Researcher: The starting design is an antibody Fv against a bacterial heme-binding protein, with each chain numbered sequentially.

Target: MKTKQVITLDDAKRVAAAARAEAAGNHWDVVIAIVDEGGHLKYFEREDAMIGSIEVAIAKAKSALLFRRPSKLWEDKVVAGNSGCLSMPGVLATEGGLPLIIGDDVVGAIGVSGVKSSEDGQVAAAGAKAL

Starting design: VH: QVQLQQSGPGLVKPSGTLSLTCAVSGAKIFPGSYYSWVRQSPGRGLEWIGGITIDFDTYYSPSLKSRVTMSVDQPKNQFSLHLTSVTAADTAVYYCARHLQYESYWGQGTLVTVSS VL: DIQLTQSPSSLSVSVGDRVTITCRASQAIDKYLAWYQQKPGKAPKLLLYAASLLQSGVPSRFSGSGSGTDFTLTISSLQPEDFATYYCQHIDTLKFFGGGTKVEIK

Here is the predicted structure of the unmutated complex.
């Protein structure tokens, strides 16, 4: 059997606090979702973001975990005309999902939704940097 | 810590092929990373040559697309640049880079001179 | 293809000056722009990404703004170590650089 690192609730809170600070500093209302190494919700917060952003933020986090890459990578393929990725289970082709990485291990993922996808990505990046 | 080490010849004959390799240490090549080559002719600005992902999606500068090939060697944890049919205009310092969305890591630079 | 036009191409300035460098995209690119600093003989150093997000370890005198087509890098009070060439870069599948802005001692 192999061992691996997993994020704790305290890790998720630290990541979320940094993401929240970035959003608050820009006066953006967002949903912040963090999933564990199995893709299950570890942390969720929403202030005044629209309710449609709830499932989108979670799906962005799950997509980043499943494919070990930013959800923006799929958005880029669609913009370039390669829409086949939209048929793959678990893809969410909109920026705002980032893997949480320690060394070479993806230990979880963050997903952000509520403003423009580029701004969602900015918030997610601020959170991921705090891991 | 992540480091990029460049290797390859500093002198190439006209009409020849420029070949450079960038070895990555401190991290494995994986899907979330983007690998690129950038050059800078003497006294000039930065020019993006192209990039490659581990899924082998390649993106090349349109002005160089017909002459450039990039590849990844996962077992060696390396990525490479090949530029064919070189002329004096290809004389430059060549940089390799590894990008995450919010971070970048750069090689030391290699001066390649195209001369007979 | 997206083209980035930097202005000015060079600046002669003094320590303590406020420096403003502009980058204009040929079509809208949202916030997908990075700023780099390069000193002679060195690789470029990432200063800002997503138009305005400071990289770790970059002094707070550096700031960036803009969205769409017009972007600005500002150095609020120039320090001696800030004499360098600055590049904007579009961050998309094609990652073109602007022409650069050389910041020199007056």
């Amino acid at each position: 059997m192999k061992t691996k690192q997993v994020i704790t609730l305290d890790d998720a809170k630290r990541v979320a606090a940094a993401a929240r600070a970035e959003a608050a500093g820009n006066h953006w209302d967002v949903v912040i979702a963090i999933v564990d190494e199995g893709g299950h919700l570890k942390y969720f917060e929403r202030e005044d973001a629209m309710i449609g952003s709830i499932e989108v933020a979670i799906a962005k986090a799950k997509s980043a975990l499943l494919f070990r890459r930013p959800s923006k990578l799929w958005e880029d393929k669609v913009v370039a005309g390669n829409s086949g990725c939209l048929s793959m289970p678990g893809v969410l082709a909109t920026e705002g999902g980032l893997p949480l990485i320690i060394g070479d291990d993806v230990v979880g993922a963050i997903g952000v939704s509520g403003v423009k996808s580029s701004e969602d990505g900015q918030v997610a990046a601020a959170g991921a940097k705090a891991l | 810590q992540v480091q990029l080490q460049q290797s390859g010849p500093g002198l190439v004959k006209p009409s020849g092929t420029l070949s450079l390799t960038c070895a990555v240490s401190g991290a494995k090549i994986f899907p979330g990373s983007y690998y690129s080559w950038v050059r800078q002719s003497p006294g000039r600005g930065l020019e993006w040559i192209g990039g490659i992902t581990i899924d082998f999606d390649t993106y090349y500068s349109p002005s160089l697309k017909s002459r450039v090939t990039m590849s990844v060697d996962q077992p060696k944890n390396q990525f490479s640049l090949h530029l064919t049919s070189v002329t004096a205009a290809d004389t430059a310092v060549y940089y390799c880079a590894r990008h995450l969305q919010y971070e970048s890591y750069w090689g030391q630079g290699t001066l390649v001179t195209v001369s007979s | 293809d997206i083209q980035l036009t930097q202005s000015p191409s060079s600046l002669s300035v003094s320590v303590g000056d406020r420096v403003t460098i502009t980058c204009r995209a040929s079509q809208a690119i949202d916030k997908y722009l990075a700023w780099y600093q390069q000193k002679p003989g060195k690789a470029p150093k990432l200063l800002l990404y997503a138009a305005s997000l400071l990289q770790s370890g970059v002094p707070s005198r550096f700031s960036g703004s803009g969205s769409g087509t017009d972007f600005t890098l500002t150095i609020s009070s120039l320090q001696p170590e800030d004499f360098a060439t600055y590049y904007c870069q579009h961050i998309d599948t094609l990652k073109f650089f602007g022409g650069g802005t050389k910041v020199e001692i007056k």

How does it sit?

Modeller: The structures and outcomes here are all computed predictions, not measurements. I label binder residues heavy or light; unlabelled ones are the target's. Heavy D55 and D57 form salt bridges with R69 and K77, and heavy Y102 lies against the helix bearing A125, A128 and K129. Light Y32 hydrogen-bonds to E95, and light D30 to S118.

Researcher: Do heavy I54V and light T93K loosen the binder's hold?

Modeller: No, the predicted hold becomes firmer, and both carry forward. Heavy 54, in CDR-H2, makes no steady contact either way. In CDR-L3, threonine rests against D76, while lysine only grazes D76 and A80. A positive charge may suit that acidic neighbour, but neither substitution is isolated.

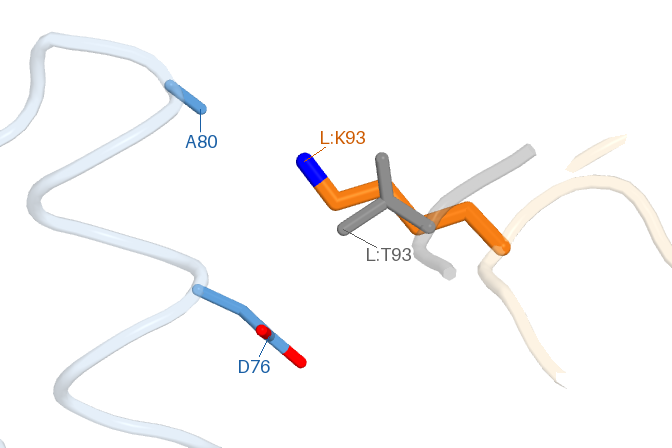
Light T93K near D76 and A80, with the old side chain gray, the new one orange and target residues blue. Dashes in these pictures mark polar contacts in a single prediction; a bond that most other predictions lack is treated as absent in the text.

Researcher: Would light K31N strengthen the grip?

Modeller: Yes, predicted binding strengthens, making this the best design so far. The CDR-L1 lysine only brushes E119 and Q122. Asparagine hydrogen-bonds to Q122 and the S118 backbone, though light D30 loses its S118 bond. The short amide seems well matched to these polar partners.

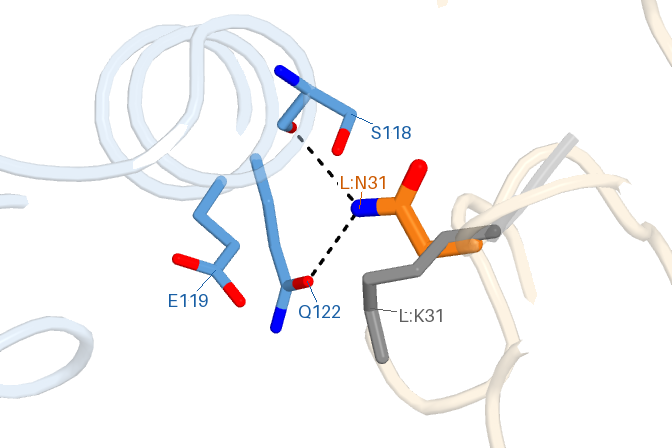
Light K31N beside S118, E119 and Q122.

Researcher: Would heavy K28D with light N31H bind any differently?

Modeller: Yes, far more weakly in the prediction. Heavy 28, in CDR-H1, keeps its backbone bond to D104 but now sets acid beside acid. The histidine keeps the Q122 bond and touches the target's W28, but loses S118. Either change could be responsible.

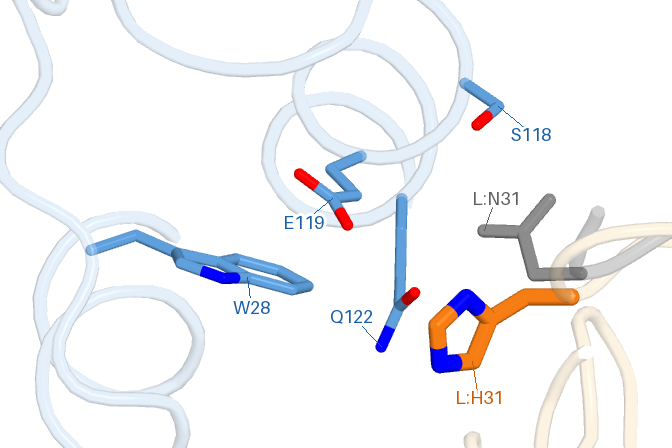
Light N31H among the target's W28, S118, E119 and Q122.

Researcher: Verdict on light Y49I with light S52G?

Modeller: Neutral, as predicted, so neither is kept. Framework position light 49 only skims A125 with either side chain. Glycine removes a CDR-L2 hydrogen bond to Q122, which therefore looks dispensable.

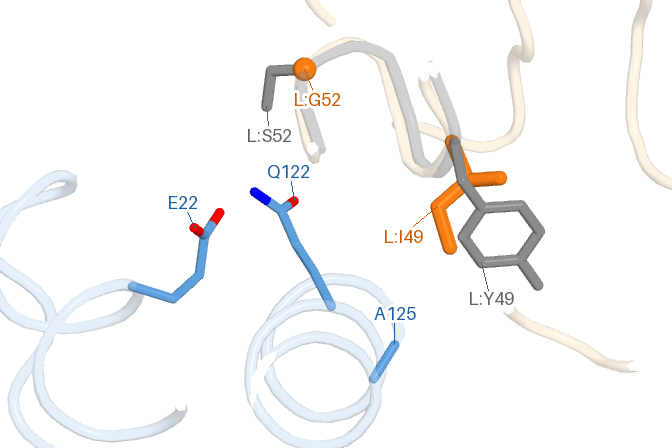
Light S52G and Y49I near E22, Q122 and A125.

Researcher: Do heavy Q101N and light Y32K make it stick better?

Modeller: No, predicted binding stays roughly where it is. The shorter CDR-H3 amide largely withdraws from L98. Light 32 trades ring contacts with K72 and S118, and its E95 hydrogen bond, for an E95 salt bridge, which may compensate. Neither is retained.

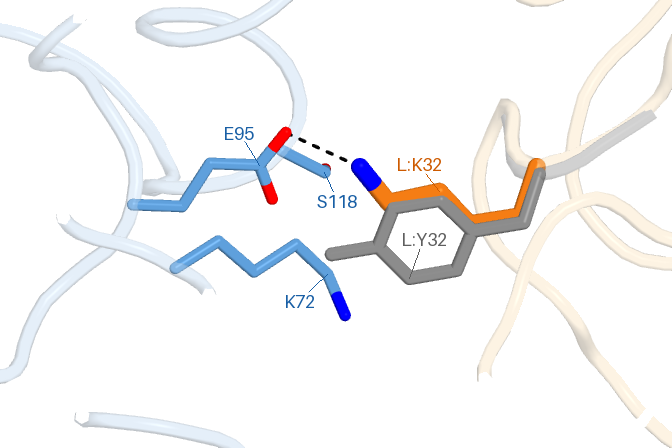
Light Y32K with K72, E95 and S118.

Researcher: Does heavy Y102H reduce the hold?

Modeller: No, the modelled hold is essentially unaffected. Tyrosine covers A128 and K129, while the smaller histidine reaches only K129. This CDR-H3 position seems to tolerate a smaller ring, though tyrosine stays.

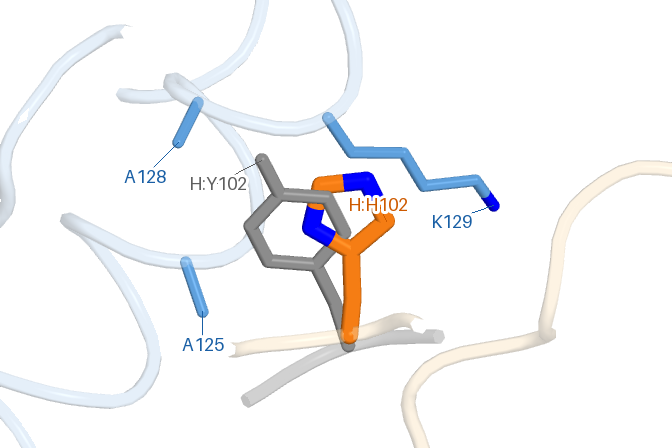
Heavy Y102H beside A125, A128 and K129.

Researcher: Would heavy Y102W with light N31K tighten the grip?

Modeller: No, the predicted grip is far weaker. Tryptophan adds contact with A125, but lysine gives up the asparagine's bonds to S118 and Q122. The earlier single substitution at light 31 makes lysine the likelier cause, without clearing tryptophan.

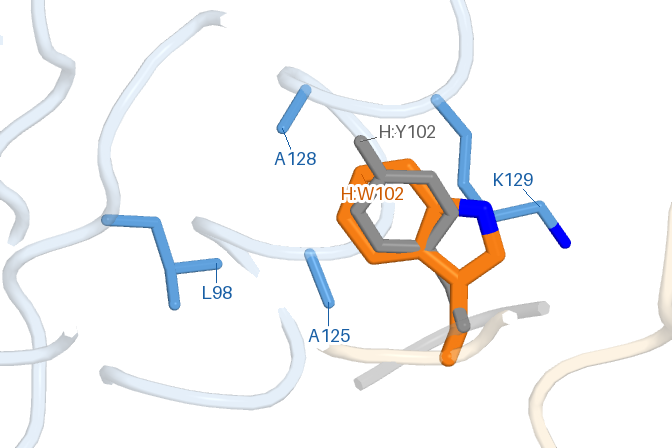
Heavy Y102W near L98, A125, A128 and K129.

Researcher: Would light N31D with light A50G bind differently from the best design so far?

Modeller: Yes, it is expected to bind far more weakly. No reliable pose emerges, so the new contacts are unknown. Aspartate lacks asparagine's side-chain hydrogen-bond donor, and glycine removes the methyl that meets Q122. Either might matter.

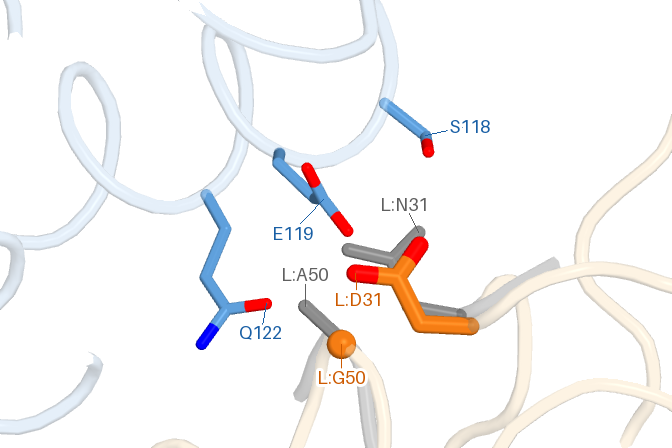
Light N31D and A50G laid onto the earlier design's pose, near S118, E119 and Q122.

Researcher: Your verdict on light Y32N with light L53W?

Modeller: Strongly detrimental in the prediction, with no dependable placement on the target. Asparagine may be too short to reach E95, and tryptophan may crowd the helix where the CDR-L2 leucine meets A125, A126 and K129. Both explanations are tentative.

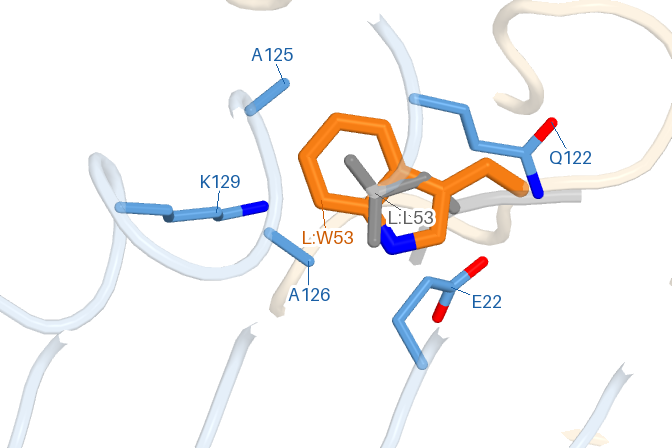
Light L53W near E22, Q122, A125, A126 and K129.

Researcher: Do light Y32P and light L53K help it stick?

Modeller: No, predicted binding is much worse, and the pose is again uncertain. Proline cannot supply the tyrosine's bond to E95 and may distort the loop. Lysine would replace a hydrophobic contact with a charge near K129. Their effects cannot be separated.

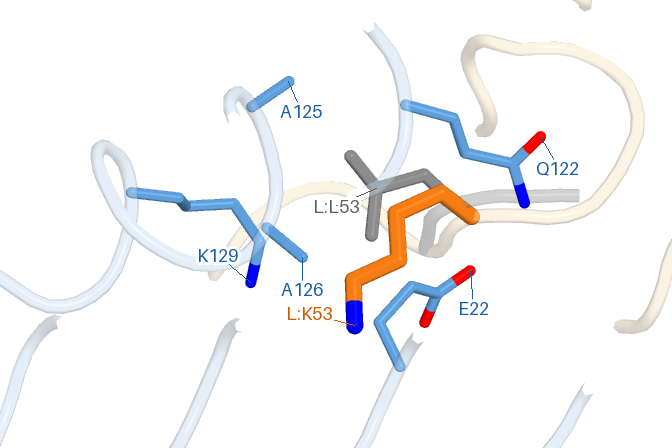
Light L53K laid onto the earlier design's pose, near E22, A125, A126 and K129.

Researcher: Do heavy Y102F and light A50Y weaken the hold?

Modeller: No, the computed hold is firmer, and this becomes the best design so far. Phenylalanine keeps A128 and K129 and adds A125. In CDR-L2, alanine meets only Q122, whereas tyrosine lies along G121, Q122 and A125 and hydrogen-bonds to E95. Small helix residues plausibly leave room for rings, but the credit belongs to the pair.

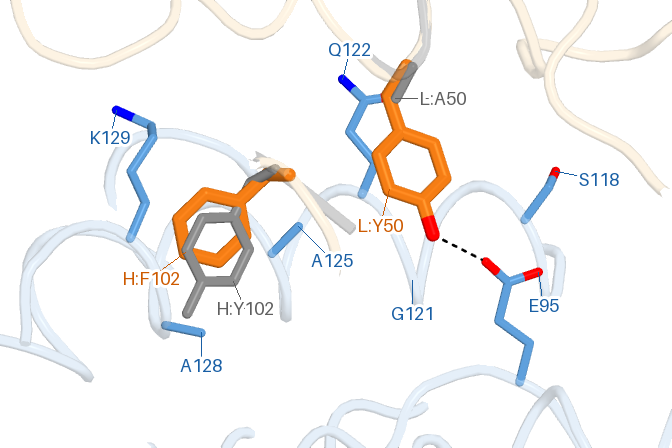
Heavy Y102F and light A50Y with E95, G121, Q122, A125, A128 and K129.

Researcher: Would heavy G32L strengthen the grip?

Modeller: No, predicted binding hardly moves, so glycine stays. It just brushes R68, while leucine reaches from CDR-H1 to R68, I101, D104 and V106. Losses elsewhere, including the salt bridge from light D92 to K72, may offset the added contact.

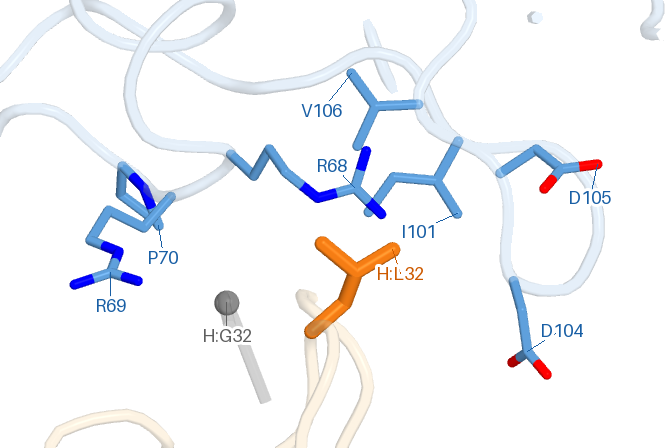
Heavy G32L among R68, I101, D104 and V106.

Researcher: Would light N31K with light Y50A change binding?

Modeller: Yes, it is predicted to be far weaker. These reversions remove the asparagine's bonds to S118 and Q122, along with the tyrosine's E95 bond and most of its helix contact. Light D30 regains S118, apparently a poor replacement.

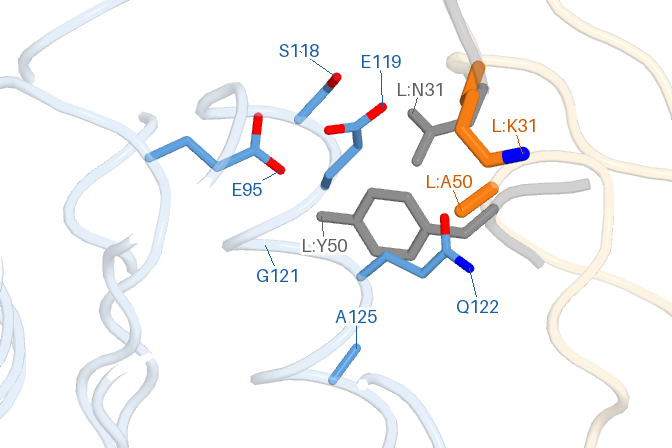
Light N31K and Y50A near E95, S118, G121, Q122 and A125.

Researcher: Verdict on heavy V54L with heavy D55E?

Modeller: Computationally neutral, and neither carries forward. Valine by now touches L73, a contact leucine loses. Aspartate bridges R69 and K77, while the longer glutamate pairs only with R69. That may suffice for this basic patch.

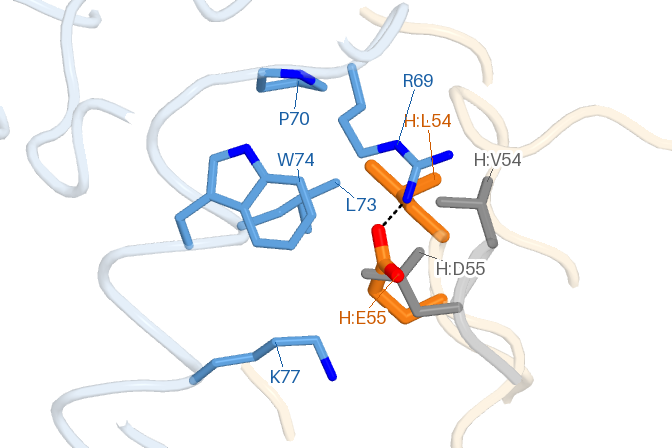
Heavy D55E and V54L near R69, L73 and K77.

Researcher: Do heavy D57A and light L53D make it stick better?

Modeller: No, predicted binding is far worse. Alanine forfeits the CDR-H2 salt bridge to K77. Aspartate loses the leucine's helix contacts and brings a negative charge close to E22. Both could contribute.

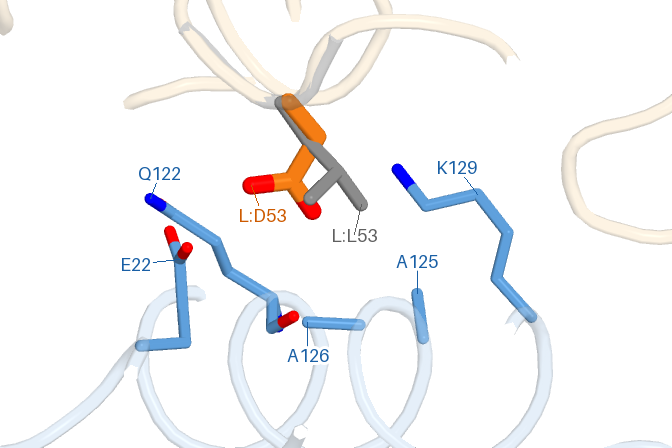
Light L53D near E22, A125, A126 and K129.

Researcher: Which candidate is best overall?

Modeller: The one with heavy I54V and Y102F and light K31N, A50Y and T93K. It has a confidently modelled interface and is predicted to bind far better than the start.

Final design: VH: QVQLQQSGPGLVKPSGTLSLTCAVSGAKIFPGSYYSWVRQSPGRGLEWIGGITVDFDTYYSPSLKSRVTMSVDQPKNQFSLHLTSVTAADTAVYYCARHLQFESYWGQGTLVTVSS VL: DIQLTQSPSSLSVSVGDRVTITCRASQAIDNYLAWYQQKPGKAPKLLLYYASLLQSGVPSRFSGSGSGTDFTLTISSLQPEDFATYYCQHIDKLKFFGGGTKVEIK

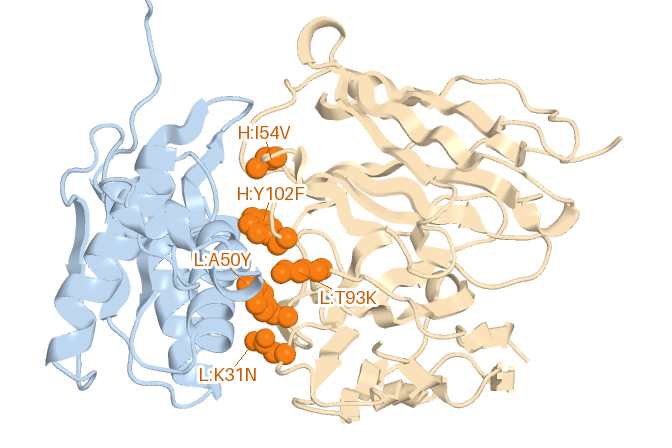
The final complex, with the target pale blue, the binder pale orange and changed side chains as orange spheres.

Researcher: What does this target want from a binder?

Modeller: The predictions favor close coverage of the S118 to K129 helix. The clearest preference is asparagine at light 31, bonding to S118 and Q122. Paired substitutions support tyrosine at light 50, phenylalanine at heavy 102 and leucine at light 53. Light 32 seems to need a side chain that reaches E95, and acids at heavy 55 and 57 suit R69 and K77.

They argue against lysine at light 31 and, less certainly, histidine or aspartate there, asparagine or proline at light 32, charge or bulk at light 53, and acids beside E22 or D104. Extra contact alone, as at heavy 32, need not improve predicted binding.